Student: A loop phenylalanine stands out at this site on the MBG domain-containing protein from Komagataeibacter.

The target sequence is: MTITAQNYILYRTTALTYQPASYTGIDGKTVTPAAVTTQAVGYVVGTQMLFSLTGITVPAGFAYALDADGKYPVGSIYTPPAAS

The starting nanobody is: EVQLVESGGGVVQPGGSLRLSCAASGFTFSESNMYWYRQAAGIERELIASIFSNGTKEYVDSVKGRFTISRDNSENTMYLQMNSLRAEDTGLYYCAAFLLGRDGTARRYWGQGTLVTVSS

This is the structural model for those sequences.
């Protein structure tokens, strides 16, 4: 059995958000802006060639998936197939 | 800053051995997956071995049984022991890391490469 590297993607399972700093408005009251989502669920943060996912360390809030055809470049949204 | 520095390349006869080193800095080495690639002239870089943070190792079939990847987390160093070298093993050998940055972007980092020449 030949082992060859294939393309895999690392994608978000939880969104990345940014909370802008509060400031004092013209009326003297504190303004807290809404949080901004910078990477949505499914956002592909990187790709790499791997032999397999066996034993790979996966950062919290992320998952790997095989993308042998290169359909999901960095910045695209990956939706895993639904379980049946 | 992330730095990867390969060393240990040289000229060797067929059947010989070399040990490559990759000194790493600027990231948490013990929690990172690490990789060796090679590039022959005129050919794309080829992944030849990987070692994950938990110690799991994988190899392309052409080097399996001849090459051994290893790591020393106390020294922030990855190694590639190359035995039974063949002419087709000639090329520039790179270590690589795939790291997730604070901004949520994953990036691949490369060393400068170390040249291995197998010739009689």
């Amino acid at each position: 059995m030949t082992i060859t590297a294939q393309n895999y993607i690392l994608y978000r399972t939880t969104a990345l958000t940014y909370q802008p700093a509060s400031y004092t408005g013209i009326d003297g009251k504190t303004v807290t802006p809404a949080a901004v989502t910078t990477q949505a669920v499914g956002y592909v943060v990187g790709t790499q060639m791997l032999f397999s996912l066996t034993g790979i360390t996966v950062p919290a809030g992320f998952a790997y998936a095989l993308d042998a055809d290169g359909k999901y470049p960095v910045g695209s949204i990956y939706t895993p197939p639904a379980a049946s | 800053e992330v730095q990867l520095v390969e060393s240990g390349g040289g000229v060797v006869q067929p059947g010989g051995s070399l040990r490559l080193s990759c000194a790493a800095s600027g990231f948490t080495f013990s929690e990172s997956n690490m990789y060796w690639y090679r590039q022959a002239a005129g050919i794309e870089r080829e992944l030849i071995a990987s070692i994950f943070s938990n110690g799991t190792k994988e190899y392309v079939d052409s080097v399996k049984g001849r090459f051994t990847i290893s790591r020393d987390n106390s020294e922030n160093t990855m190694y590639l022991q190359m035995n039974s070298l063949r002419a087709e093993d000639t090329g520039l050998y790179y270590c690589a890391a795939f790291l997730l940055g604070r901004d949520g972007t994953a990036r691949r980092y490369w060393g400068q490469g170390t040249l291995v020449t197998v010739s009689s």

What meets that ring?

Tutor: Target F51 lies against binder L47, E58 and V60. Nearby, CDR2 covers the target's G55–T57 loop, while CDR3 follows its V45–Q48 strand. All structures and binding effects here come from computed models, not measurements.

Student: With the start as our incumbent, the best design so far, how does affinity compare for binder mutation N33→Y?

Tutor: Predicted affinity is lower. N33, in CDR1, only brushes target I56 and T57, and the tyrosine mutant cannot be placed reliably. The ring may need more room than this loop allows.

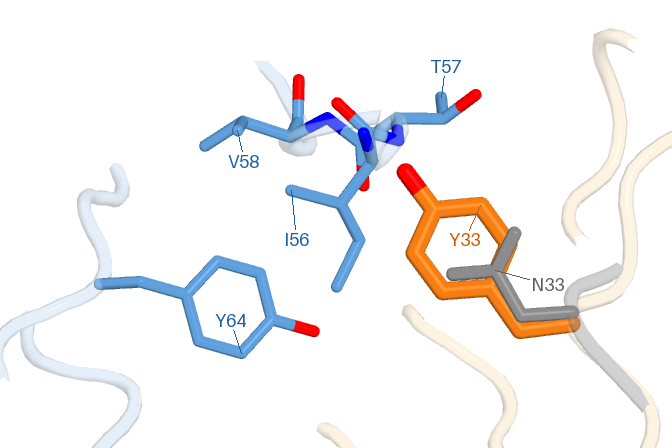
N33→Y is laid onto the incumbent's pose, with the old side chain gray, the new one orange, and target I56, T57, V58 and Y64 blue. Each close-up shows one of several predicted models, with close polar atoms joined by dashes; the description keeps to bonds found in a majority of the models.

Student: What happens to binding with Y59→L?

Tutor: It is predicted to stay put. Either side chain at this CDR2 position only grazes target I3 and F51. Binder L47 gains contact with target L50, but the incumbent stays.

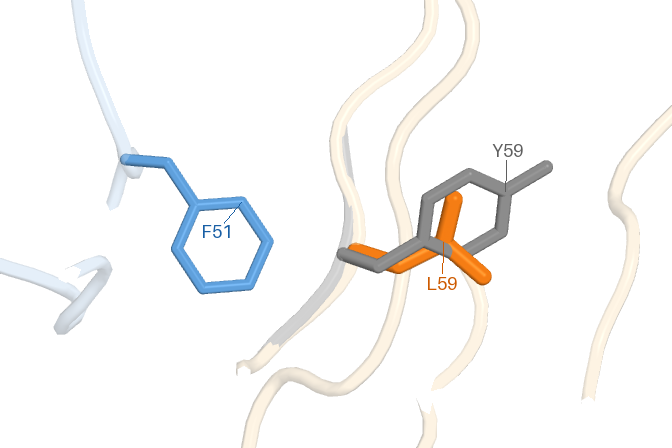
Y59→L is shown beside target F51.

Student: Does F52→T hurt binding?

Tutor: No, it is predicted to help, and this mutant becomes the incumbent. Both residues rest against target G55 and I56 from CDR2, and binder N54 actually loses its hydrogen bond to the G55 backbone. The contacts don't explain the gain, though threonine may fit this loop more easily than a rigid ring.

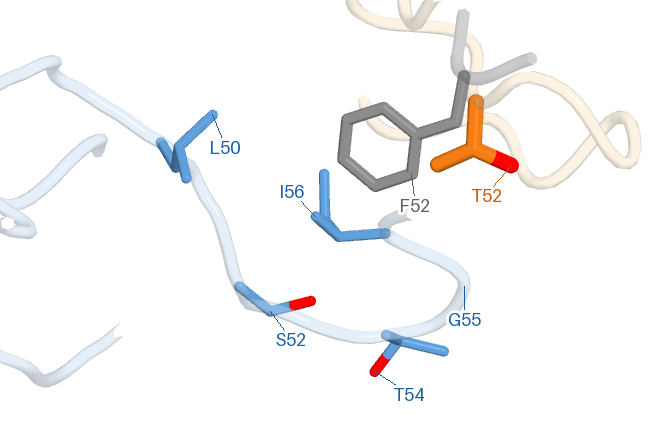
F52→T is shown with target L50, S52, T54, G55 and I56.

Student: Imagine the new incumbent with only F98→Q added. How does it compare?

Tutor: Its modelled affinity is lower. F98, in CDR3, spans target G46, T47 and Q48, whereas glutamine reaches only Q48. Binder Y35 gains packing against Q48, but binder S53 loses its hydrogen bond to target T57. A flat ring probably covers this strand better, since glycine leaves its surface open.

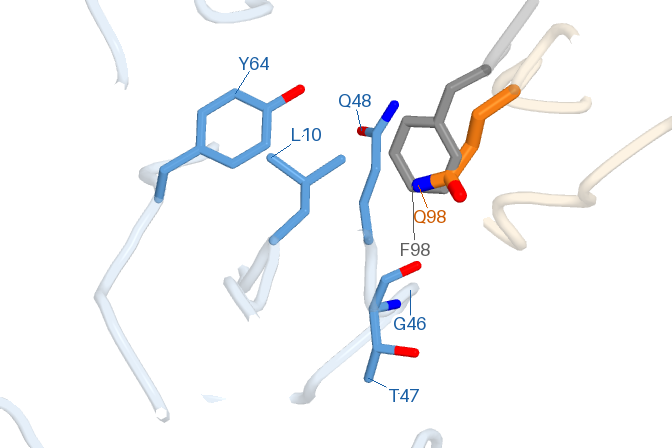
F98→Q is shown with target L10, G46, T47, Q48 and Y64.

Student: What does N33→W do to binding?

Tutor: Predicted binding falls sharply. In the incumbent, N33 nestles against target I56; with tryptophan, no dependable bound arrangement emerges. Together with tyrosine, this suggests too little space for an aromatic.

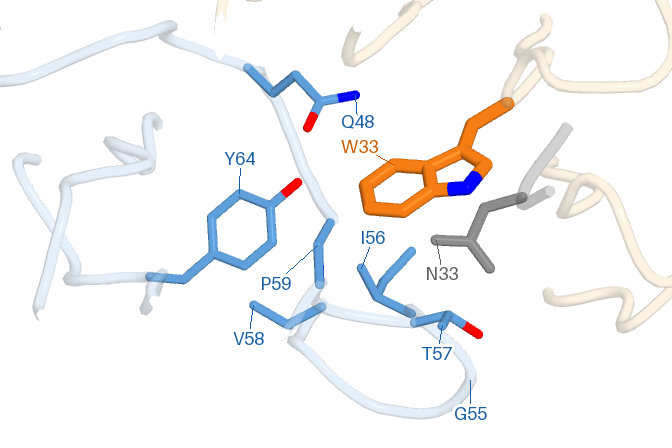
N33→W is shown with target Q48, G55 through P59, and Y64.

Student: Is there a cost to T52→M?

Tutor: No, it is essentially neutral in the prediction, so T52 stays. Methionine keeps the contacts with target G55 and I56. Apparently a longer side chain is acceptable here if it can flex.

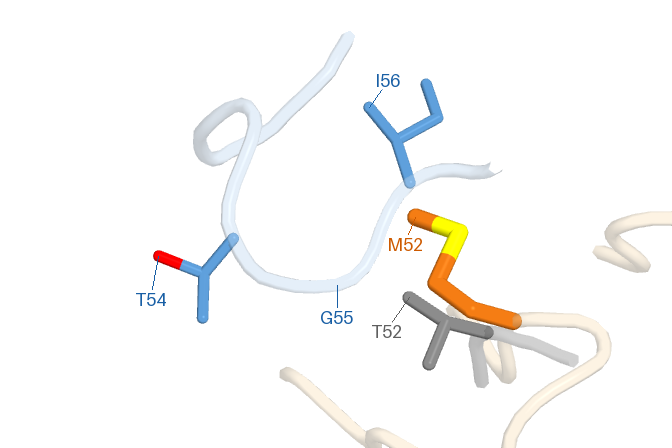
T52→M is shown beside target T54, G55 and I56.

Student: And how does T52→D compare?

Tutor: Expected affinity is lower. Threonine sits against target G55 and I56, while the aspartate mutant's placement is uncertain. The two are similar in size, so the likely cost is stripping water from a charge beside nonpolar I56.

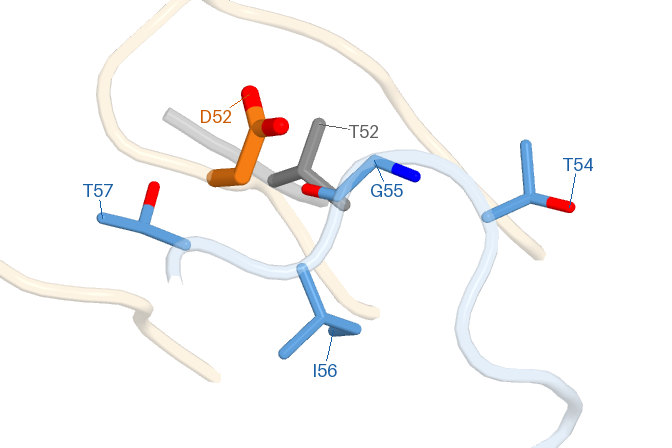
T52→D is shown with target T54, G55, I56 and T57.

Student: What happens with G104→N, in CDR3?

Tutor: Computed binding holds steady. The backbone hydrogen bond to target Q39 survives, and asparagine adds a contact with target L16. That brings no clear benefit, so glycine remains.

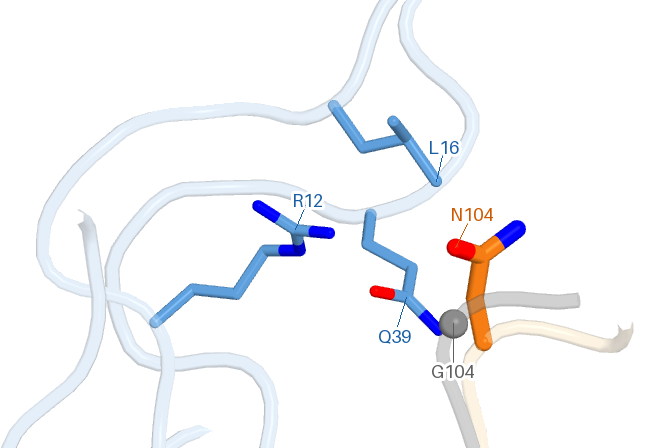
G104→N is shown with target R12, L16 and Q39.

Student: Does binding suffer with A106→I?

Tutor: Yes, the predicted loss is large. A106, in CDR3, touches target V45 and forms a backbone-to-backbone hydrogen bond with it. The isoleucine mutant has no convincing fit. Its branched bulk may hold the two backbones apart.

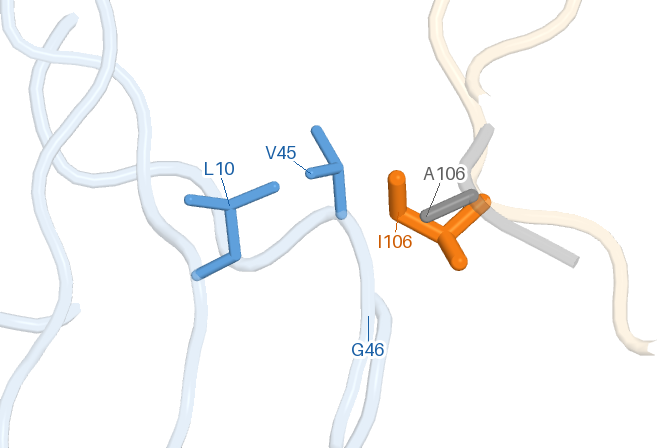
A106→I is shown beside target L10, V45 and G46.

Student: Suppose the only difference is S53→A. Where does affinity land?

Tutor: It is predicted to be comparable, and serine stays. This CDR2 serine hydrogen-bonds to target T57, while alanine makes no lasting contact. Perhaps water satisfies T57 about equally well.

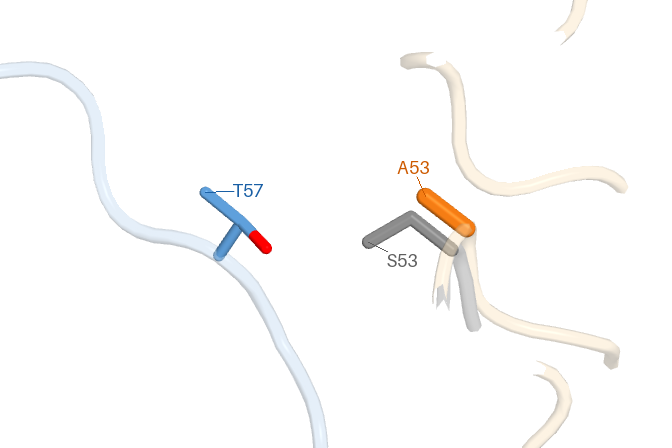
S53→A is shown beside target T57.

Student: What becomes of binding with A106→G?

Tutor: It is expected to go down. Alanine's packing and backbone bond with target V45 give way to an unreliable placement. Glycine removes the methyl group and probably loosens the backbone. With isoleucine also disfavored, this looks like a close fit for alanine.

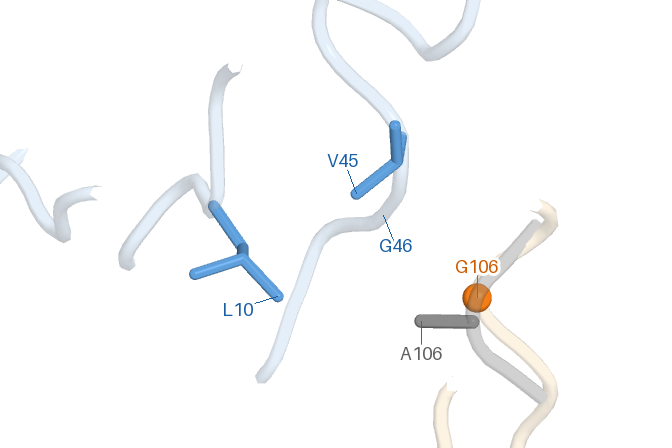
A106→G is shown with target L10, V45 and G46.

Student: Does T105→L, next door, do any harm?

Tutor: No, it improves predicted binding and joins T52 in the incumbent. Threonine skims target Q39 and V45; leucine also reaches Y43 and V74, though all these contacts are light. A longer nonpolar side chain plausibly suits that largely hydrophobic patch.

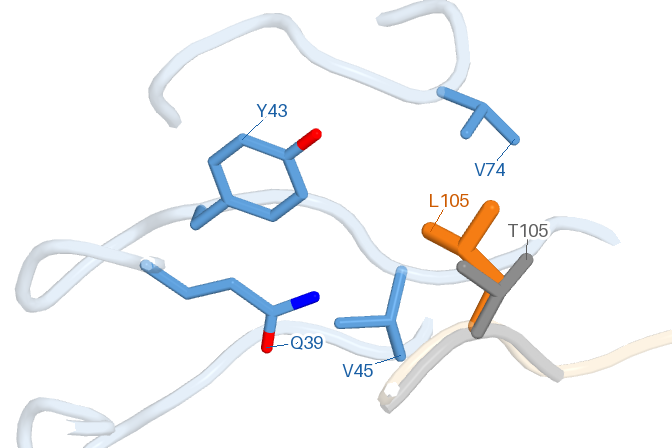
T105→L is shown with target Q39, Y43, V45 and V74.

Student: How does affinity compare once R108→L is added?

Tutor: Modelled affinity is higher, so this mutation is carried forward too. The CDR3 arginine brushes target T47, Q48 and M49, and leucine only Q48. Elsewhere, binder N33, Y35 and L105 gain packing against target T57, Q48 and V45, respectively. The benefit may be indirect, with removal of a long, charged side chain letting the interface settle closer.

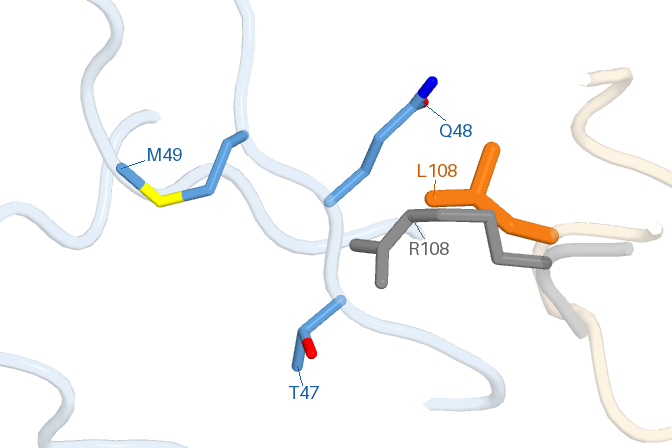
R108→L is shown beside target T47, Q48 and M49.

Student: What happens in the F98→T mutant?

Tutor: Predicted binding drops steeply. In this incumbent, F98 contacts target L10 and Y64 as well as G46, T47 and Q48. Threonine keeps only Q48, adding a hydrogen bond to it. Neither that bond nor a new contact between binder S50 and target F51 appears to replace the ring's coverage.

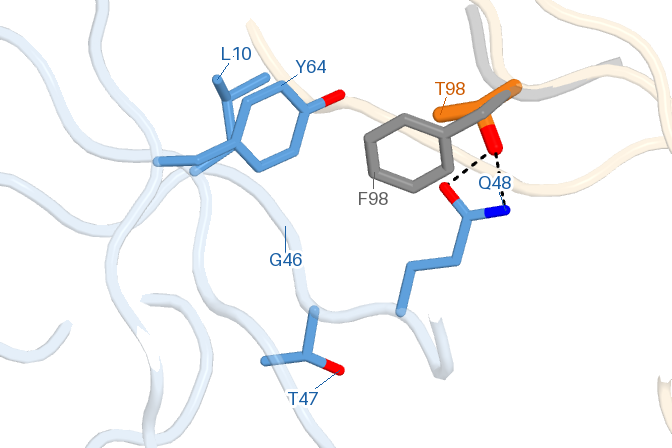
F98→T is shown with target L10, G46, T47, Q48 and Y64.

Student: Does F98→S hurt?

Tutor: Yes, binding is predicted to suffer. Serine hydrogen-bonds to target Q48 but keeps none of the ring's packing. Binder N33 and S53 also lose their hydrogen bonds to target T57, and N33 its packing there. The contacts don't explain why threonine fares worse still.

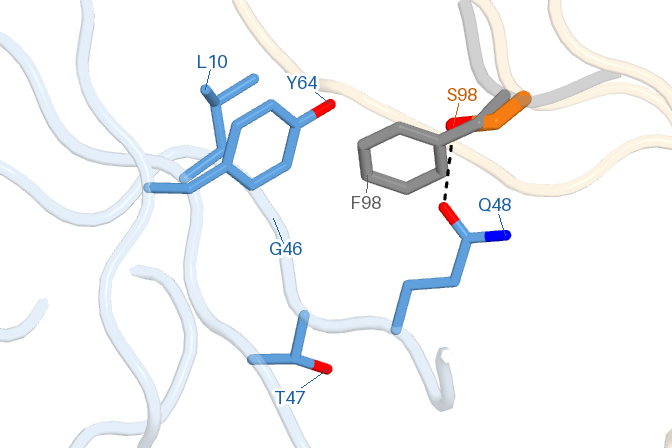
F98→S is shown with target L10, G46, T47, Q48 and Y64.

Student: How does N54→H compare with the incumbent?

Tutor: Computed affinity is roughly unchanged, so N54 stays. This CDR2 asparagine just grazes target G55, and histidine grazes G55 and T57. The position seems peripheral.

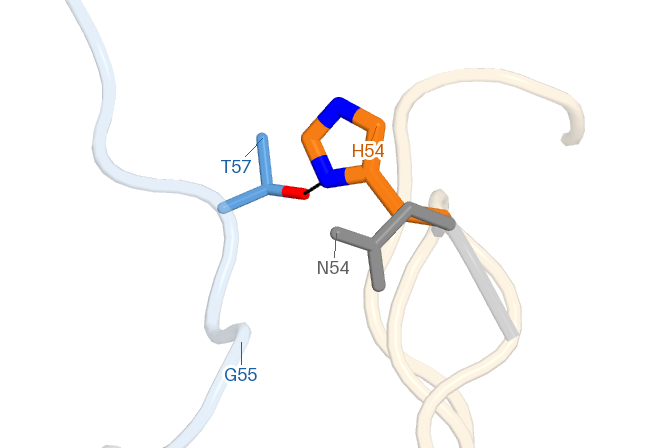
N54→H is shown beside target G55 and T57.

Student: Which design ranks best overall?

Tutor: The one carrying F52→T, T105→L and R108→L. Its predicted binding is far better than the start's, with moderate confidence in the modelled interface.

Its sequence is: EVQLVESGGGVVQPGGSLRLSCAASGFTFSESNMYWYRQAAGIERELIASITSNGTKEYVDSVKGRFTISRDNSENTMYLQMNSLRAEDTGLYYCAAFLLGRDGLARLYWGQGTLVTVSS

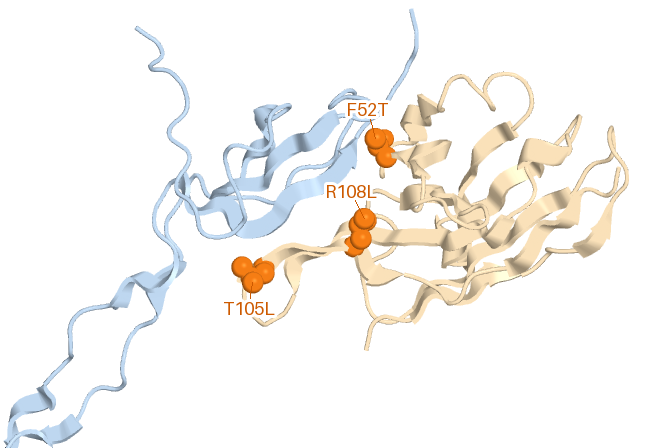
The whole final complex is shown with the target pale blue, the binder pale orange, and binder T52, L105 and L108 as orange spheres.

Student: So what does this target want from a binder?

Tutor: Along the target's strands, the predictions favor a broad ring at binder 98, covering target L10, G46–Q48 and Y64, and alanine at binder 106, paired with target V45. They prefer leucine to threonine at binder 105, beside target V45 and V74, and leucine to arginine at binder 108. Against the target's G55–T57 loop, they favor a compact residue like asparagine at binder 33 and an uncharged, nonaromatic one, threonine or methionine, at 52.

Binder L47, E58 and V60 surround target F51, binder Y35 meets target Q48 and L50, and binder D61 meets target T2 and I3, although no mutant tests those positions. Binder 53, 54, 59 and 104 each tolerate the substitution tried. The predictions argue against large aromatics at binder 33, aspartate at 52, smaller polar residues at 98, and either branched bulk or glycine at 106.